# Nanobody substitutions against an OmpA-like domain

The target was an OmpA-like domain-containing protein from Flavobacteriaceae.

Target sequence: MIQVTQGDDLAKVFKIENIYFDFDKSNIRYDASVQLAKILEVMQEYPKMKIDVRSHTDSRGSDSYNMALSDRRVKSTIKWLIANGVSADRLTGRGYGESQLTNHCSNGVDCSKEEHQANRRSEFIIVSME

Starting nanobody, numbered sequentially: QVQLQESGGGLVQAGGSLRLSCAASGTISSVSITGWYRQAPGKERELVASILRSGIADYADSVKGRFTISRDNAKNTVYLQMNSLKPEDTAVYYCAVRQLVRGGRLVLEEYWGQGTQVTVSS

The predicted pose of the binder on its target:
């Protein structure tokens, strides 16, 4: 048993798979919607829960481009949750572009597709449970 | 407390089918994910398919179109229909439930079955 608290990433706690976007896209694909449905069920059962949605890119592309792309991806994710019944006041978030890489794959480093994919991720951080 | 019992494994020829069952005893939370996982010798355990209480299903790419997960809420049972089986599907298959429950605090609970062997011969 693991206690679930503020600051936890709901996707990691519930082992929800990462949501993915097509290259240079921000629309919610069907496979992403399956993962988001798991987030939605949690938020529906715990109606006072608030989350911060975060999106990250890999390092390929400019910082400003990746910041804008990740921000659009967060907005699309939040819009999907609102469309499925989550009150907007329970959702915050922003894009992080390539500012929080999980590995060594910064600009100019020769990395595999898999290493870059590890940086393309979304997070669902629990802000409040009250 | 939740206890899980897998059944339906066995030996089957390539191209054949098997249906696995995962019967749960105890109370399954309204927020739960039931999954089938598999582990081949020398490999890490991997998710095969999962299903929400609502019936929304998710599949690993390697089994899409061949495997179908389903549930019967009245029987507290989740099924994995495995069609067009390949030798690479050979593994021990485990049922697991991950659920959120609230007593005084929100708690994640995880339960595993003992596993059932699936062997696909060429």
């Amino acid at each position: 048993m693991i206690q679930v608290t503020q600051g936890d990433d709901l996707a990691k706690v519930f082992k929800i798979e990462n949501i993915y976007f097509d290259f240079d896209k921000s629309n919610i694909r069907y496979d992403a919607s399956v993962q988001l449905a798991k987030i939605l069920e949690v938020m529906q059962e715990y109606p006072k829960m608030k989350i911060d949605v975060r999106s990250h890119t890999d390092s390929r592309g400019s910082d400003s481009y990746n910041m804008a792309l990740s921000d659009r991806r967060v907005k699309s994710t939040i819009k999907w949750l609102i469309a499925n019944g989550v009150s907007a006041d329970r959702l915050t978030g922003r894009g992080y572009g390539e500012s929080q890489l999980t590995n060594h794959c910064s600009n100019g480093v020769d990395c595999s597709k898999e290493e870059h994919q590890a940086n393309r991720r979304s997070e669902f951080i629990i802000v409040s449970m009250e | 407390q939740v206890q899980l019992q897998e059944s339906g494994g066995g030996l089957v020829q390539a191209g054949g089918s098997l249906r696995l069952s995962c019967a749960a005893s105890g109370t399954i939370s309204s927020v739960s994910i039931t999954g089938w996982y598999r582990q081949a010798p020398g490999k890490e355990r991997e998710l095969v398919a999962s299903i929400l209480r609502s019936g929304i299903a998710d599949y690993a790419d390697s089994v899409k179109g061949r495997f179908t997960i389903s549930r019967d809420n009245a029987k507290n049972t989740v099924y994995l229909q495995m069609n067009s089986l390949k030798p690479e599907d050979t593994a021990v298959y485990y049922c697991a439930v991950r659920q959120l429950v609230r007593g005084g605090r929100l708690v994640l609970e995880e339960y595993w079955g003992q596993g059932t062997q699936v062997t696909v011969s060429s």

All structures and binding effects described here were predicted by computation rather than measured.

## Trial 1: S30G

With S30G, the nanobody was predicted to outperform the starting design. Ser30 in its CDR1 loop had hydrogen-bonded to target Glu45, whereas glycine only grazed Glu45 and Tyr46. Neighbouring binder Val31 gained packing against target Glu41, so a more flexible loop may have repaid the lost bond. This variant became the current lead.

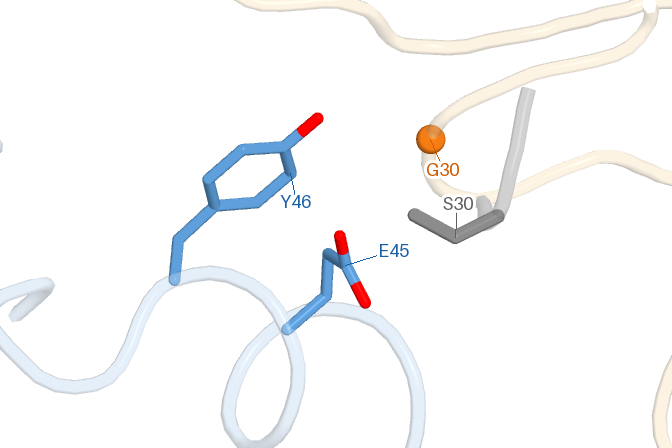
S30G beside target Glu45 and Tyr46, with the old residue gray, the new one orange and target residues blue. Only one of the repeated predictions is pictured each time, with dashes for its possible hydrogen bonds; the description keeps to bonds found in a majority of the models.

## Trial 2: G30L+L108G

Once G30L+L108G was made, the predicted grip was far looser than the current lead's. Leu108 in CDR3 had covered target Val13 and Phe14 and paired its backbone with Ile2. No reliable pose emerged, so neither substitution could be singled out.

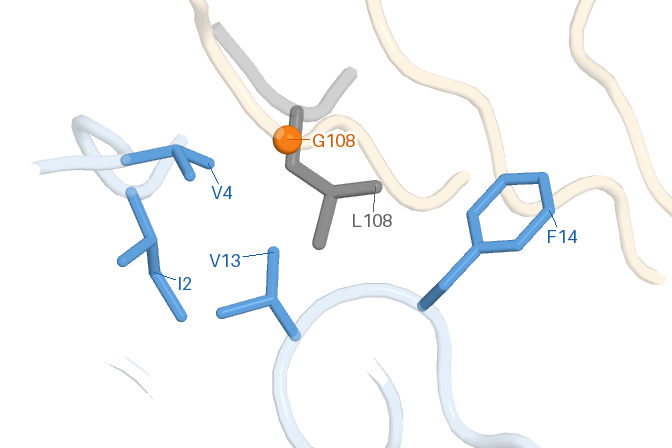
L108G near target Ile2, Val4, Val13 and Phe14.

## Trial 3: L52K+R98W

For L52K+R98W, predicted affinity declined sharply. In CDR2, Leu52 had rested against target Lys38 and Glu41, but lysine only brushed Ala37, perhaps repelled by Lys38. In CDR3, Arg98 had lain against target Phe14 and Lys15; tryptophan instead bonded to the Phe14 backbone and contacted Ile16, Lys38, Glu41 and Val42. These new contacts belonged to a different pose, rather than adding to the original interface.

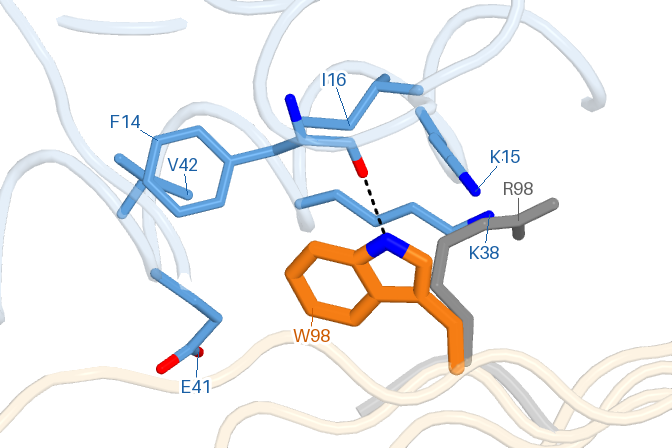
R98W with target Phe14, Lys15, Ile16, Lys38, Glu41 and Val42.

## Trial 4: L100D

With L100D, computed binding came out far weaker than for the current lead. Leu100 in CDR3 had nestled among target Val4, Phe14, Val42 and Tyr46, and the variant had no dependable pose. Burying a charged carboxylate in this hydrophobic patch was probably too costly.

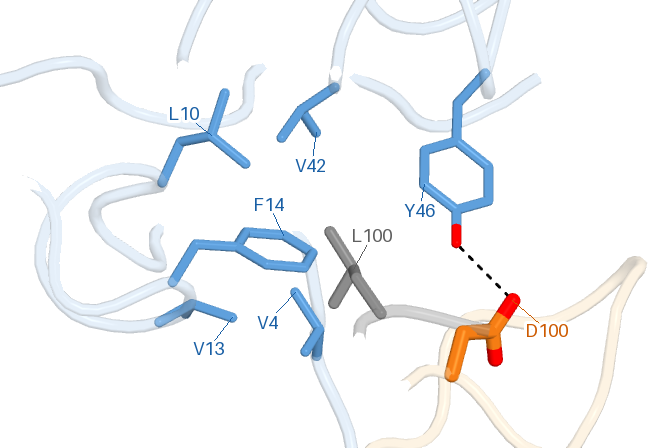
L100D among target Val4, Phe14, Val42 and Tyr46.

## Trial 5: V31R+R98L+L106G

V31R+R98L+L106G left the current lead as much the better predicted binder. Binder Arg31 formed a salt bridge with target Glu45 but gave up valine's packing against Phe14, Glu41 and Val42. Binder Leu98 retained only target Lys15, while Gly106 kept its backbone bond to target Val4 but lost packing against Val4, Tyr46 and Met129. The new polar contacts apparently could not replace so much hydrophobic burial.

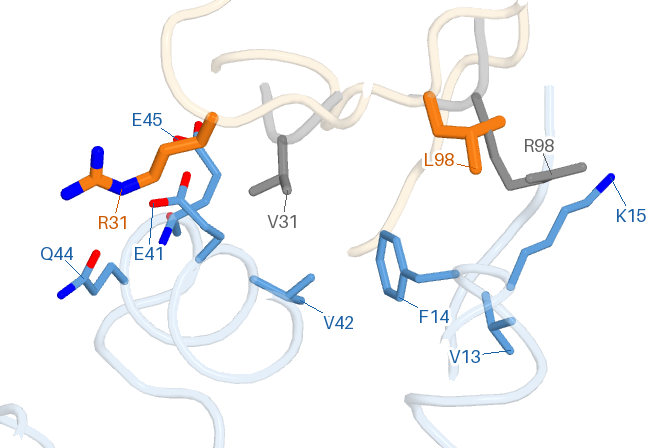
V31R+R98L near target Phe14, Lys15, Val42 and Glu45.

## Trial 6: G30D+L106V

After G30D+L106V, the modelled grip was much looser. Binder Val106 kept leucine's partners, but Asp30 pressed a negative charge against target Glu45, and binder Leu100 lost its backbone hydrogen bond to target Tyr46. Charge repulsion was a plausible cause, although G30D was never tested alone.

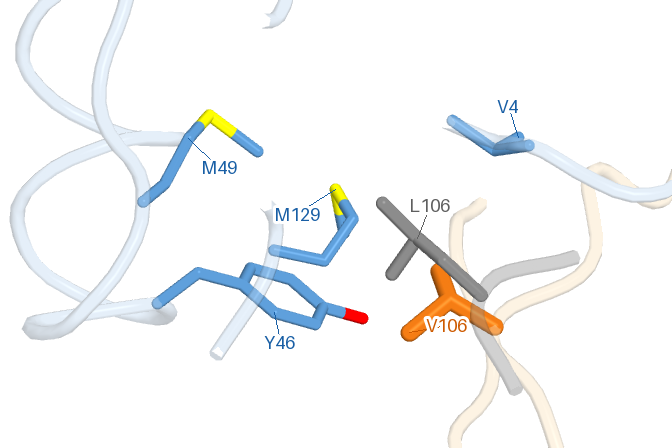
L106V beside target Val4, Tyr46, Met49 and Met129.

## Trial 7: G30H+Q99D+L108Y

For G30H+Q99D+L108Y, expected affinity fell steeply. Binder Gly30 and Gln99 had only skimmed the target, while Leu108 had sat against target Val13 and Phe14. A bulkier ring or a new charge near Phe14 might have disturbed the fit, but without a trustworthy pose the cause stayed open.

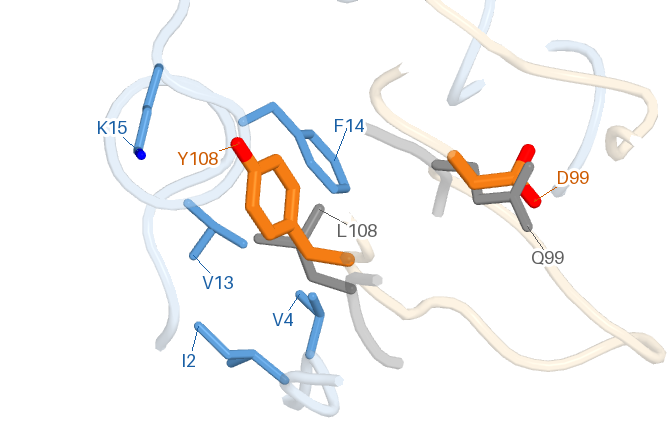
Q99D+L108Y near target Ile2, Val13, Phe14 and Lys15.

## Trial 8: L108E+E110R

With L108E+E110R, predicted binding was far weaker, and no convincing pose emerged. The first substitution put a charge where leucine had met target Val13 and Phe14. The second turned binder Glu110, a salt-bridge partner of target Lys15, positive. Either mismatch could have contributed.

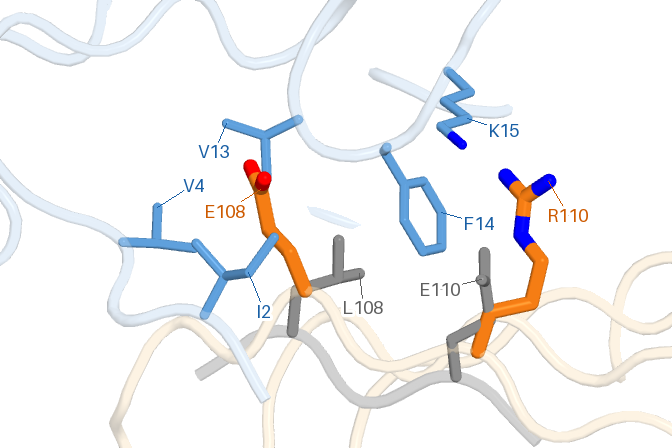
L108E+E110R laid onto the earlier pose, near target Val13, Phe14 and Lys15.

## Trial 9: V31L

Against V31L, the current lead was predicted to be the better binder by far. Binder Leu31 kept valine's contacts with target Phe14, Glu41, Val42 and Glu45 and added Tyr46. Elsewhere, binder Leu108 gained packing against target Ile2, and Ile56 lost target Ala37. These contacts did not explain so large a decline, though the site may suit valine's compact shape.

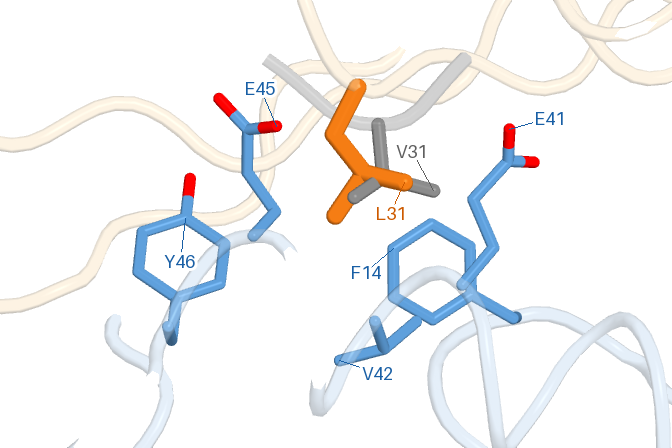
V31L among target Phe14, Glu41, Val42, Glu45 and Tyr46.

## Trial 10: S32T+S54T

Once S32T+S54T was made, the nanobody was expected to grip about as tightly as the current lead. Its Thr32, like serine, scarcely reached target Phe14, while Thr54 in CDR2 turned a glancing contact with target Glu41 into a hydrogen bond. Such bonds compete with water and often add little. Neither substitution was kept.

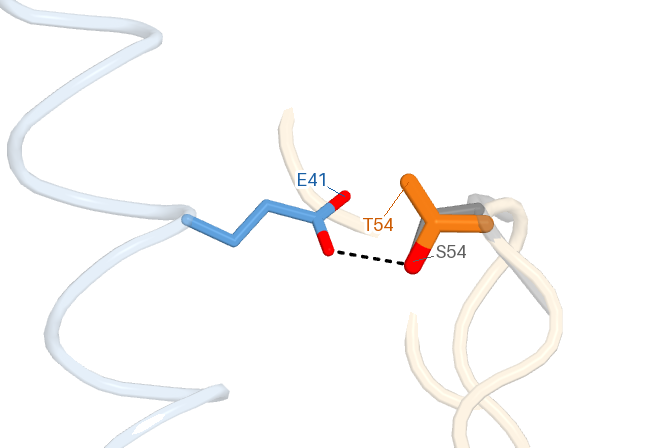
S54T beside target Glu41.

## Trial 11: S54R+R98D+L108I

For S54R+R98D+L108I, computed affinity held steady. Binder Arg54 hydrogen-bonded to target Gln44, and Asp98 replaced a like-charge encounter with target Lys15 by a salt bridge, while losing Phe14. Binder Ile108 preserved leucine's contacts and added target Val4. Gains and losses may have cancelled, and the current lead stayed.

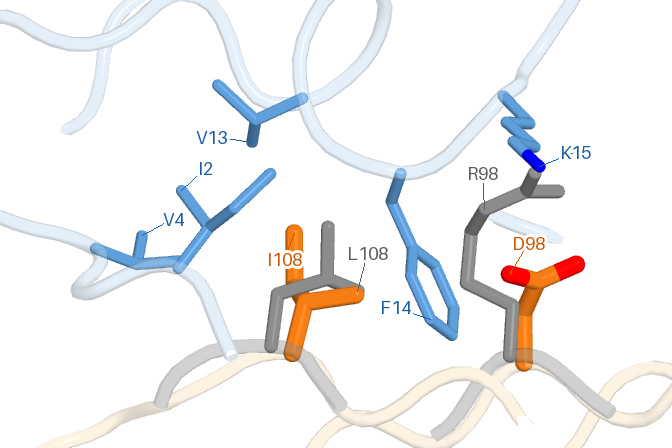
R98D+L108I near target Val4, Val13, Phe14 and Lys15.

## Trial 12: G30S+R53S

With G30S+R53S, modelled binding came out weaker. Binder Ser30 recovered its hydrogen bond to target Glu45, and Ser53 bonded to target Glu41, which arginine had hardly reached. Binder Ile56, however, lost target Ala37. The result echoed the preference for glycine over serine in trial 1, although R53S may also have mattered.

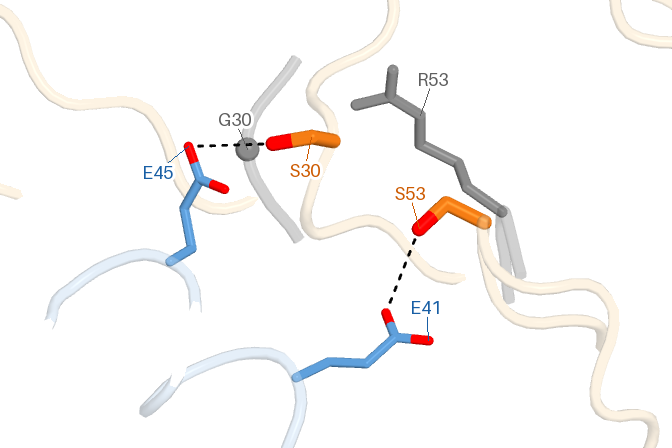
G30S+R53S beside target Glu41 and Glu45.

## Trial 13: L52I+R102Y

The L52I+R102Y variant was predicted to outperform the current lead. In CDR3, Arg102 had contacted only target Tyr46; tyrosine kept that packing, added a backbone hydrogen bond there, lay against Met129 and bonded to Glu130. Binder Ile52 exchanged target Lys38 for Ala37 while retaining Glu41, to which binder Arg53 and Ser54 gained backbone hydrogen bonds. Binder Leu100 lost its packing against target Tyr46. Either loop could have supplied the gain, and both substitutions were carried forward.

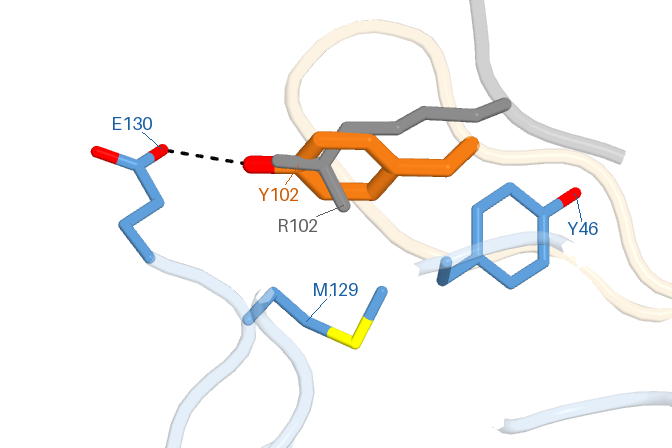
R102Y beside target Tyr46, Met129 and Glu130.

## Trial 14: G30R+S32H

After G30R+S32H, the predicted grip was about as tight as the current lead's. Binder Arg30 formed a salt bridge with target Glu45, while His32 stayed peripheral. Binder Val31 lost target Glu41, and Tyr102 lost its backbone bond to target Tyr46, possibly offsetting the bridge. The pair was not retained.

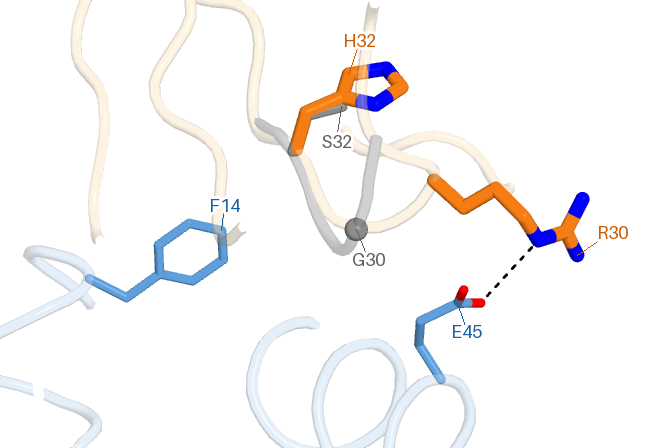
G30R+S32H near target Phe14 and Glu45.

## Trial 15: G30Y+I56V+R98I

For G30Y+I56V+R98I, expected affinity declined. Binder Tyr30 leaned on target Glu45 without complementing its charge, and Val56 in CDR2 contacted target Val34 as well as Ala37. Binder Ile98 kept target Phe14 but left Lys15, and Val31 lost target Glu41. These mixed changes offered no clear cause.

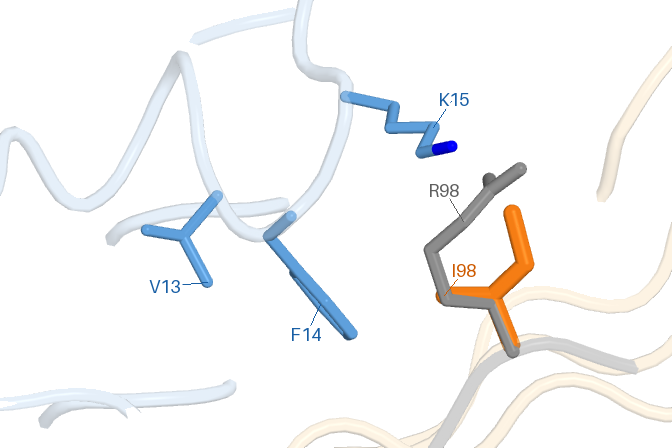
R98I near target Val13, Phe14 and Lys15.

## Trial 16: G30R+G103R+L108A

With G30R+G103R+L108A, predicted binding came out stronger than for the current lead. Binder Arg30 again formed a salt bridge with target Glu45, while Arg103 in CDR3 found no lasting partner. Binder Ala108 kept the backbone bond to target Ile2 but shed leucine's packing against Ile2, Val13 and Phe14. Binder Tyr102 also lost target Tyr46, and Val31 lost target Glu41. The contacts did not readily explain the gain, especially as the same bridge had accompanied no improvement in trial 14. All three substitutions were kept.

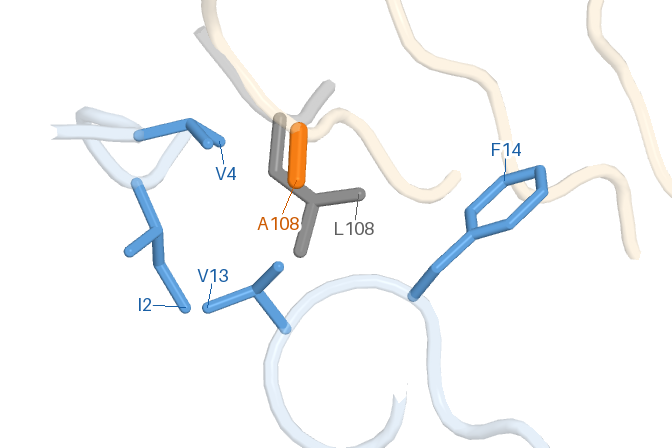
L108A near target Ile2, Val4, Val13 and Phe14.

## What the predictions favored

The best design came from trial 16. It differed from the start by S30R+L52I+R102Y+G103R+L108A and was predicted to bind far better.

Final sequence: QVQLQESGGGLVQAGGSLRLSCAASGTISRVSITGWYRQAPGKERELVASIIRSGIADYADSVKGRFTISRDNAKNTVYLQMNSLKPEDTAVYYCAVRQLVYRGRLVAEEYWGQGTQVTVSS

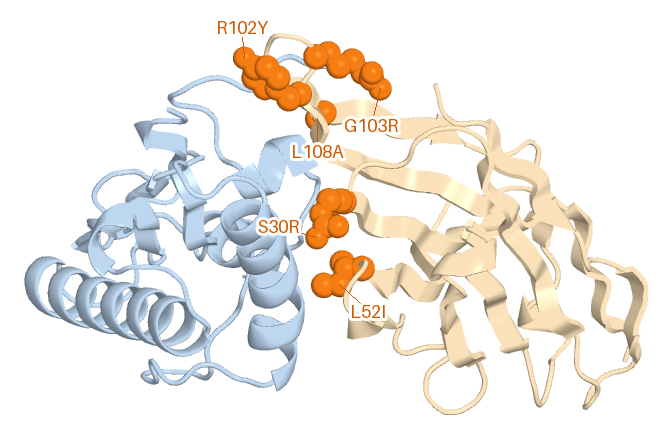
The final complex, with the target pale blue, the binder pale orange and side chains that differ from the start as orange spheres.

The predictions favored a hydrophobic centre: binder Val31, Ile33 and Leu100 around target Phe14, and binder Leu106 against target Val4, Tyr46 and Met129. The backbones of binder residues 106 and 108 paired with target Val4 and Ile2. Position 108 accommodated leucine, isoleucine or alanine, so a large side chain appeared dispensable there.

Around this centre, the best model matched charges, pairing binder Arg30, Asp58 and Glu110 with target Glu45, Lys38 and Lys15, respectively. Binder Ile52 supplied aliphatic packing against the target helix, and Ser54 hydrogen-bonded to target Glu41. Binder Ile52 and Tyr102 were favored as a pair, as were Arg30, Arg103 and Ala108 as a group.

The clearest things to avoid were aspartate at binder position 100 and leucine at 31, each strongly disfavored alone. Combined substitutions also cautioned against an acid at 30, lysine at 52, tryptophan at 98, a shortened side chain at 106, charge reversal at 110, and glycine, tyrosine or glutamate at 108. Extra hydrogen bonds alone were a poor guide to stronger predicted binding.